Reshaping a minibinder for a bacterial 7TM-DISM domain protein

The target was a bacterial 7TM-DISM receptor extracellular domain-containing protein, possibly just one domain of it. Its binding site was largely nonpolar, rich in leucine, proline and phenylalanine, with loops offering backbone groups for hydrogen bonds. All structures and binding effects described here were inferred by computation, and none was observed experimentally.

Target sequence: MVTFHLFSLTLFLSLPLPIASRVEAAFLQNSPAILRELLPTQGTIPVSFPEPLSFADQLSPDQAFLVFGRIFSVFKTTEFITDPQLSALPGLPGGILKARWSFRNERTGNQYPFRVYFFIVPLRLPHSAGARGPRIAFKIVEIRAERL

Starting binder, a helical protein of 93 residues: SEELERRMYIFGAMMYAQLREQGVSEEEAHSLVILVLAYLLSISPEEREEFFEEFDEAASGFDAAEIERLAEALKASGGFQEQYAELQARLSQ

Co-folded model of the target and the binder:
Amino acid sequence: MVTFHLFSLTLFLSLPLPIASRVEAAFLQNSPAILRELLPTQGTIPVSFPEPLSFADQLSPDQAFLVFGRIFSVFKTTEFITDPQLSALPGLPGGILKARWSFRNERTGNQYPFRVYFFIVPLRLPHSAGARGPRIAFKIVEIRAERL
Amino acid sequence: SEELERRMYIFGAMMYAQLREQGVSEEEAHSLVILVLAYLLSISPEEREEFFEEFDEAASGFDAAEIERLAEALKASGGFQEQYAELQARLSQ
């Protein structure tokens, strides 16, 4: 039950933005910058896409910014719908965010439907002055897709 | 451990309430809470205690009766209980 009394709880924990809505924003706005924010600040993540993107590599946040910038410059999102109930990852403290991603090749007009899987983990952030309570961020640690 | 489970429900309930107040759907809020609770079970007991000490300090001054009401509401949620069942198995280890 949520009431106006619970409004005071909004300032209780320093929670990150909801991961599903941020992923939706990245793809619907064709924004590699938003996507980069959702990746761990260190290391790389595996990203793989089938045709027509035909891409598989390990990407740092900056590499992901460049790669997705190139993808979004040609392939514009026409629909991006997430399943807000994340599937659990067996044996790992993580979940899978599933989405249907439809996009159009702006040069040919062809459209392509994908099922995309975002592997999400919570990460504890360092203490921050002014933050209330423990700080948790949700980060994407892998992206895979299949063509529908 | 009943004390660990109690702390998890209290934290989960407050996190859930905060997400819901921010407009997150019930389905997403349940999933995110479960994800964080699973994370808490995966870290060392020392790291987990540090987490809850930080949480307890932030939660001090909140009405205990209201917190308990939020925890009971979360426990009663059918969608949450299905996802929580896997975590309960881990708690009994």

The binder's first helix lay against target Leu9, Leu13 and Leu15. Its second ran past target Pro84, Leu86, Pro122 and Phe138, and its third met target Arg124 and Pro134. Each mutant was made from, and compared with, the working design, meaning the best one so far.

The first mutant, Q18V with F51W, was predicted to be very harmful. Binder Gln18 had hydrogen-bonded to the backbone of target Thr10 and Leu13, which valine's side chain cannot do. Binder Trp51 kept target Arg124 and Ile136 but lost Pro134. Either loss could have mattered.

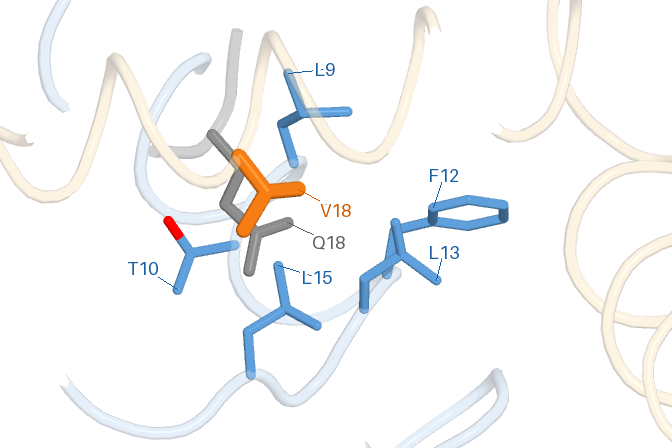
Q18V beside target Thr10, Leu13 and Leu15, with the old side chain gray, the new one orange and target residues blue. Throughout, dashed lines are the polar contacts of just the one model drawn; the text counts only contacts that most of the models share.

Pairing E28I with E86D was also predicted to do great harm. Binder Glu28 had bonded to the backbone of target Ala20, while binder Glu86 had no stable contact. Isoleucine cannot supply that bond, but the mutant could not be placed reliably, leaving the cause uncertain.

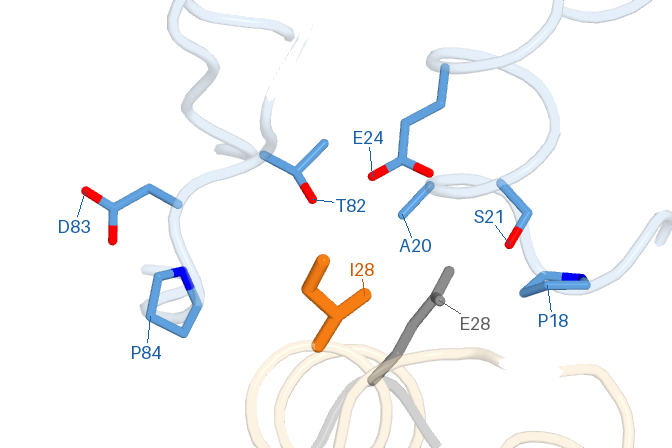
E28I near target Pro18, Ala20 and Pro84.

L32A with R69E was predicted to be harmful. Binder Ala32 still touched target Phe138, and binder position 69 had no lasting contact in either form. The smaller side chain may have buried less nonpolar surface.

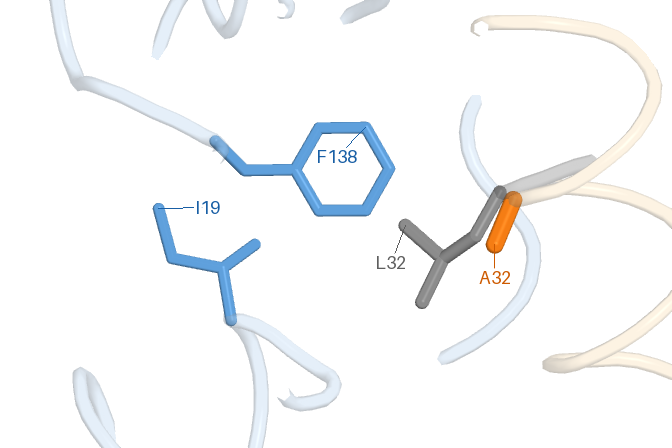
L32A beside target Ile19 and Phe138.

E28R and A73L together were predicted to be harmless but no improvement, and were not kept. Binder Arg28 traded the bond to target Ala20 for bonds to Thr82 and the backbone of Asp83 and Pro84, while binder Leu73 reached target Phe4. Additional contacts evidently did not guarantee a gain.

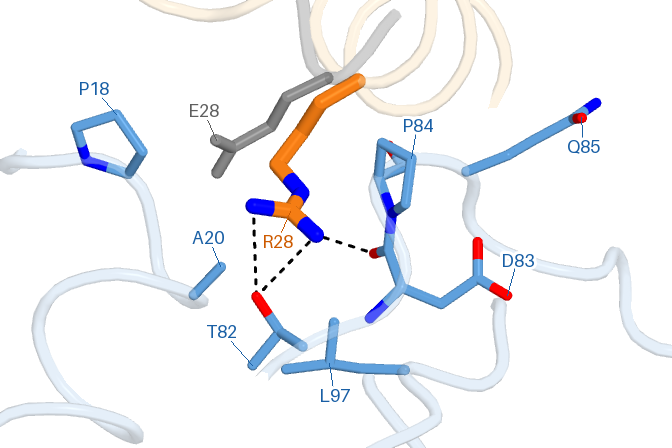
E28R among target Ala20, Thr82, Asp83 and Pro84.

E27A with L87V was predicted to be helpful and became the working design. Binder Glu27 had rested against target Pro84, whereas alanine only grazed Pro84 and Gln85. Binder position 87 made no persistent contact before or after, so the contacts did not explain the gain.

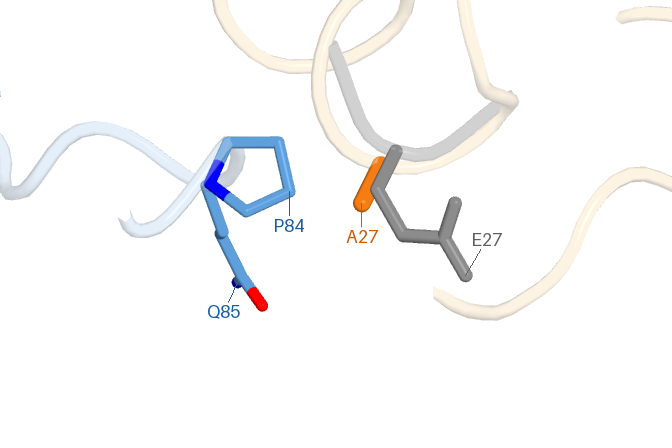
E27A beside target Pro84 and Gln85.

For A27Q with E54Y, the predicted effect was severely harmful. Binder position 27 stayed at the fringe of the site. Binder Tyr54 bonded to the backbone of target Arg132 and Gly133, but gave up glutamate's salt bridge to Arg124 and hydrogen bond to His127. Losing the charge pair was a plausible cause.

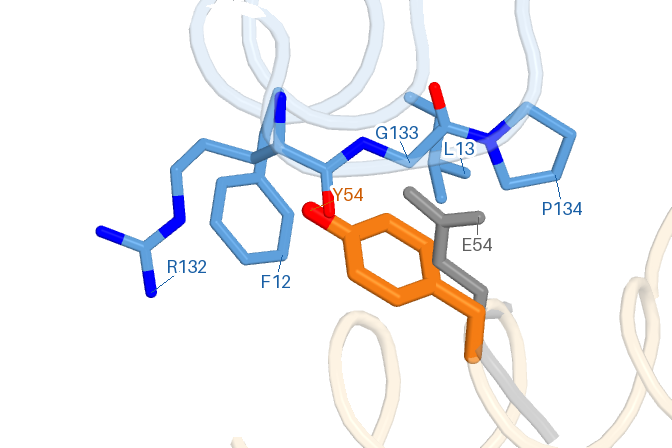
E54Y near target Phe12, Arg132, Gly133 and Pro134, with the old binder laid onto the new pose.

M15W with Q18F came out as very harmful in the prediction. Binder Trp15 kept methionine's partners and also touched target Pro16. Binder Phe18, however, met only target Phe12, abandoning glutamine's contacts and its bond to the Leu13 backbone. This again suggested a need for a polar group there.

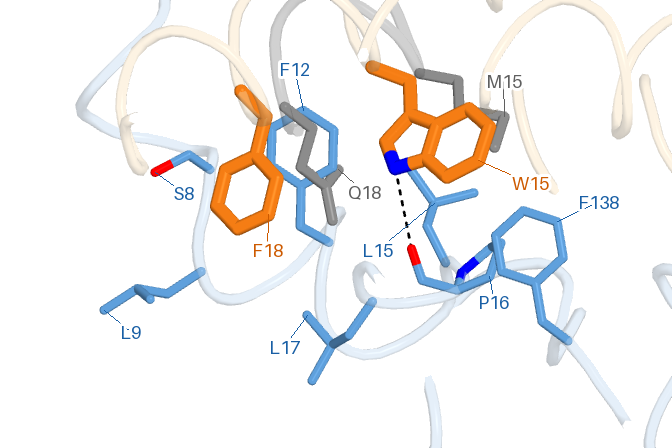
Q18F and M15W among target Phe12, Leu15, Pro16 and Phe138.

The M14Y and E28W mutant was predicted to be harmful. Binder Tyr14 met target Leu9 more fully than methionine had. Binder Trp28 added target Leu86 and Leu97, and bonded to the backbone of Pro84 instead of Ala20. These broader contacts gave no clear reason for the decline.

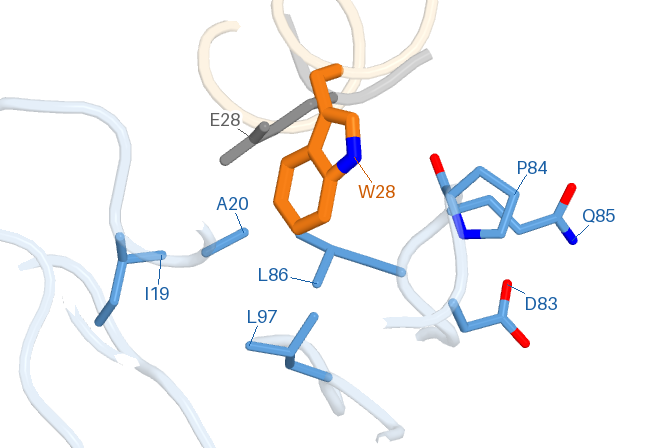
E28W among target Ala20, Pro84, Leu86 and Leu97.

E21D with S42D was computed to be harmless, changing little, and was not carried forward. Binder Asp21 left target Leu9 and merely brushed Leu6 and Thr10, while binder Asp42 loosened serine's contact with target Pro93. Those contacts appeared to contribute little.

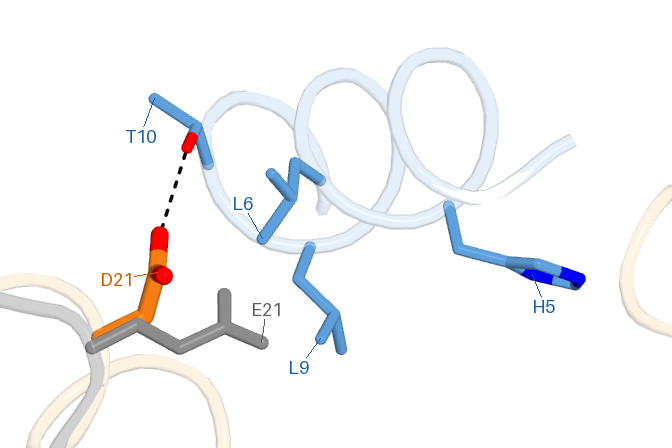
E21D near target Leu6, Leu9 and Thr10.

L35I and Y39M were jointly predicted to be helpful, and both entered the working design. Binder Ile35 kept target Gly94 and Pro122, gained Leu86 and Gly95, and lost Phe138. Binder Met39 retained target Pro122 but not Ile136. The reshaped nonpolar pair may have fitted this surface better, though neither edit was tested alone.

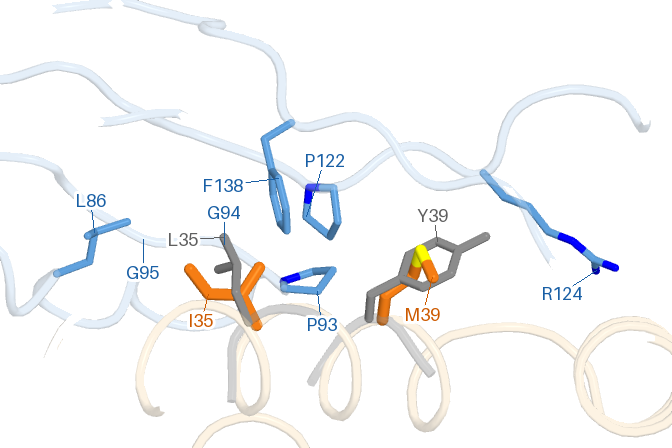
L35I and Y39M beside target Leu86, Gly94, Gly95 and Pro122.

A27S with L32Y was predicted to help as well, and both edits were kept. Binder Leu32 had touched only target Phe138. Tyrosine added Pro18 and Leu86 and hydrogen-bonded to the Ile19 backbone, while binder Ser27 kept target Gln85 and released Pro84. A ring tipped with a hydroxyl seemed well suited to nonpolar side chains beside exposed backbone, although serine may have contributed.

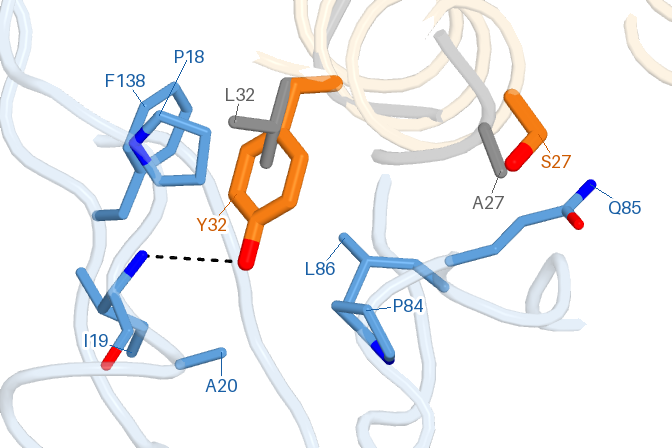
L32Y and A27S among target Pro18, Ile19, Gln85, Leu86 and Phe138.

Combining V36Y with S42M was predicted to be highly harmful. Binder Val36 had nestled against target Pro122, Ile136 and Phe138, and binder Ser42 against target Pro93. The larger replacements may have crowded the interface, but no dependable model of the complex emerged.

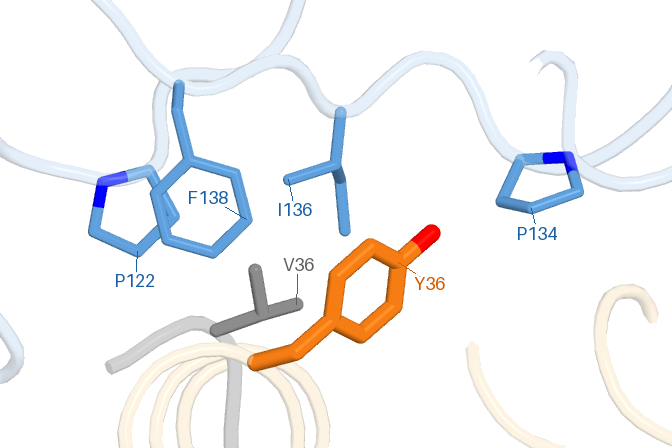
V36Y near target Pro122, Ile136 and Phe138.

The prediction for V24L with S31R was strongly harmful. Binder Leu24 still met target Pro18. Binder Arg31 lost serine's contact with target Gln85 and its bond to the Leu86 backbone, and the binder shifted. Arginine was perhaps too long for such a close approach.

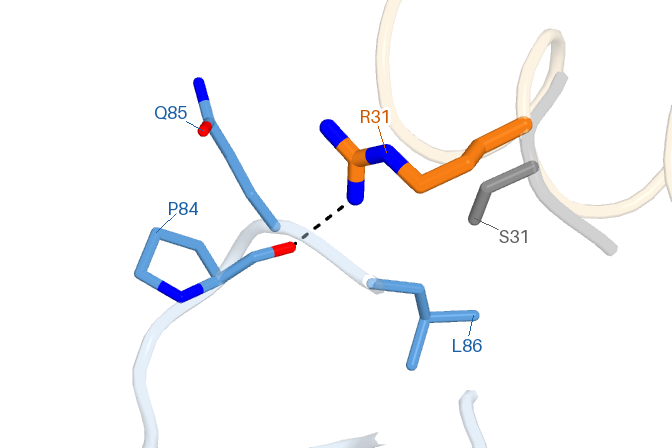
S31R beside target Pro84, Gln85 and Leu86.

E28V with F51Y was likewise predicted to be very harmful. The binder settled into a different arrangement: its position 28 moved from target Pro18 and Pro84 to Tyr117 and Phe119, and its position 51 from target Arg124, Pro134 and Ile136 to Pro93. So broad a change could not be assigned to either edit.

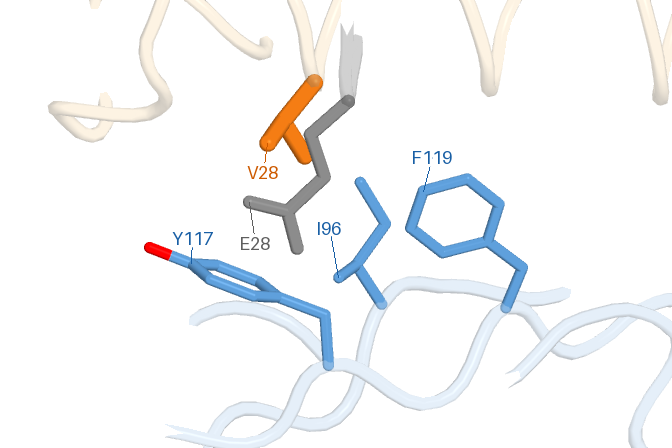
E28V near target Ile96, Tyr117 and Phe119, with the old binder laid onto the new pose.

For F55Q with D63K, substantial harm was predicted. Binder Phe55 had lain against target Leu13 and Pro134, whereas binder Asp63 had no regular partner. Polar glutamine probably suited that greasy patch poorly, though the mutant's placement was too uncertain to confirm this.

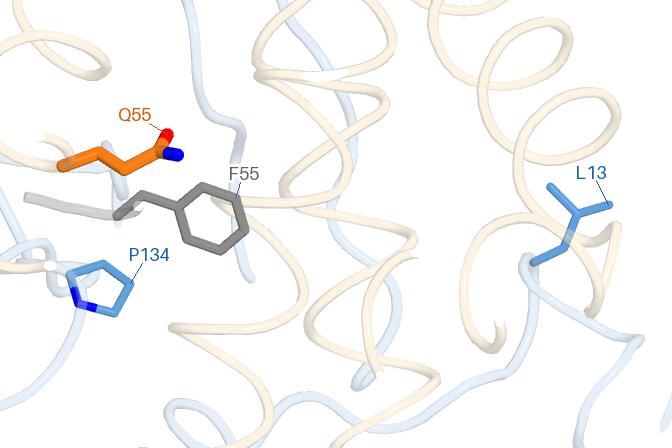
F55Q beside target Leu13 and Pro134.

F62H with R90A was computed to be very harmful. Binder His62 kept target Phe12 but lost Leu9, and binder Ala90 settled against target Pro90, which arginine had only skimmed. The smaller, more polar ring may have covered the nonpolar target helix less well.

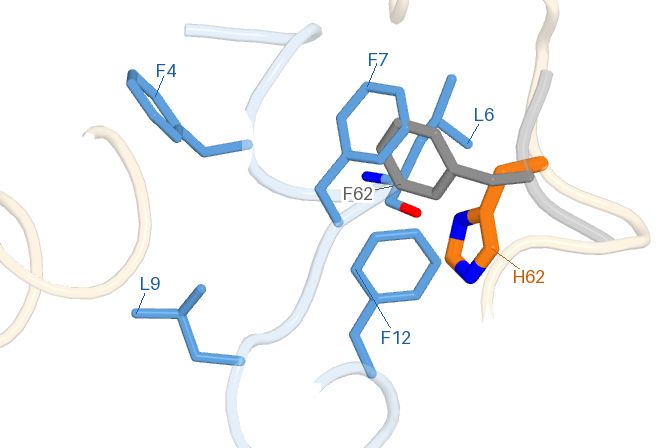
F62H near target Leu6, Leu9 and Phe12.

Y32L with M39Y, which restored two starting residues, was predicted to be severely harmful. Binder Leu32 kept only target Phe138, losing Pro18, Leu86 and the Ile19 backbone bond. Binder position 39 touched target Pro122 either way. The contacts pointed to the loss of Tyr32, without isolating it.

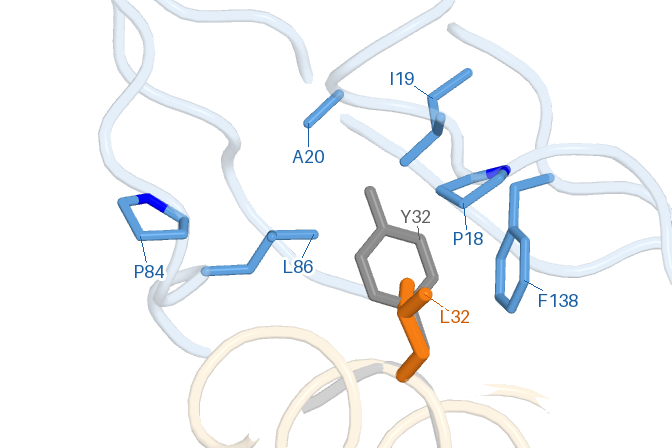
Y32L among target Pro18, Ile19, Leu86 and Phe138.

The best design overall carried E27S, L32Y, L35I, Y39M and L87V. It was predicted to be far better than the start, with a confidently modelled interface.

Final binder: SEELERRMYIFGAMMYAQLREQGVSESEAHSYVIIVLAMLLSISPEEREEFFEEFDEAASGFDAAEIERLAEALKASGGFQEQYAEVQARLSQ

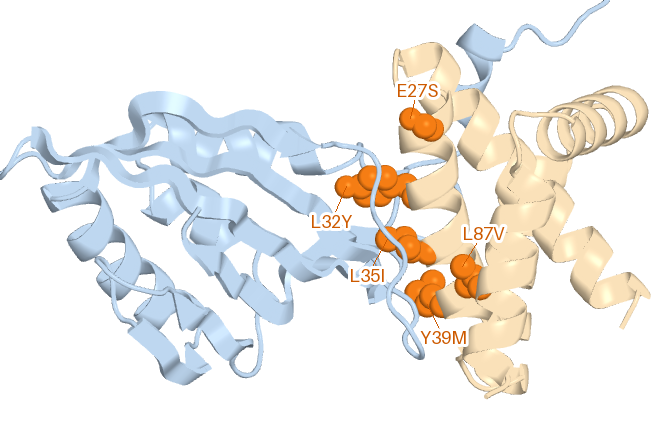
The whole final complex, with the target pale blue, the binder pale orange and side chains that differ from the start as orange spheres.

The predictions favored a closely fitted nonpolar core on the binder's second helix, with Ile35, Val36 and Met39 around target Pro122, and Tyr32 spanning target Pro18, Leu86 and Phe138. They also favored polar groups able to reach the target's backbone: binder Gln18 to Leu13, Ser31 to Leu86, and Tyr32 to Ile19. Alongside these, the preferred designs kept binder Phe51 and Phe55 over target Pro134, binder Phe62 against target Leu9 and Phe12, and acidic binder Glu54 opposite target Arg124.

Because edits came in pairs, the lessons for single positions remained inferences. On the binder, small residues were favored at 27, and aspartate was tolerated at 21 and 42. Position 28 accepted glutamate or arginine, while every mutant with a hydrophobic residue there fared worse. The predictions also argued against nonpolar residues at 18, bulk at 31 or 36, shrinking 32, polar replacements for the interface phenylalanines, and removing the negative charge at 54.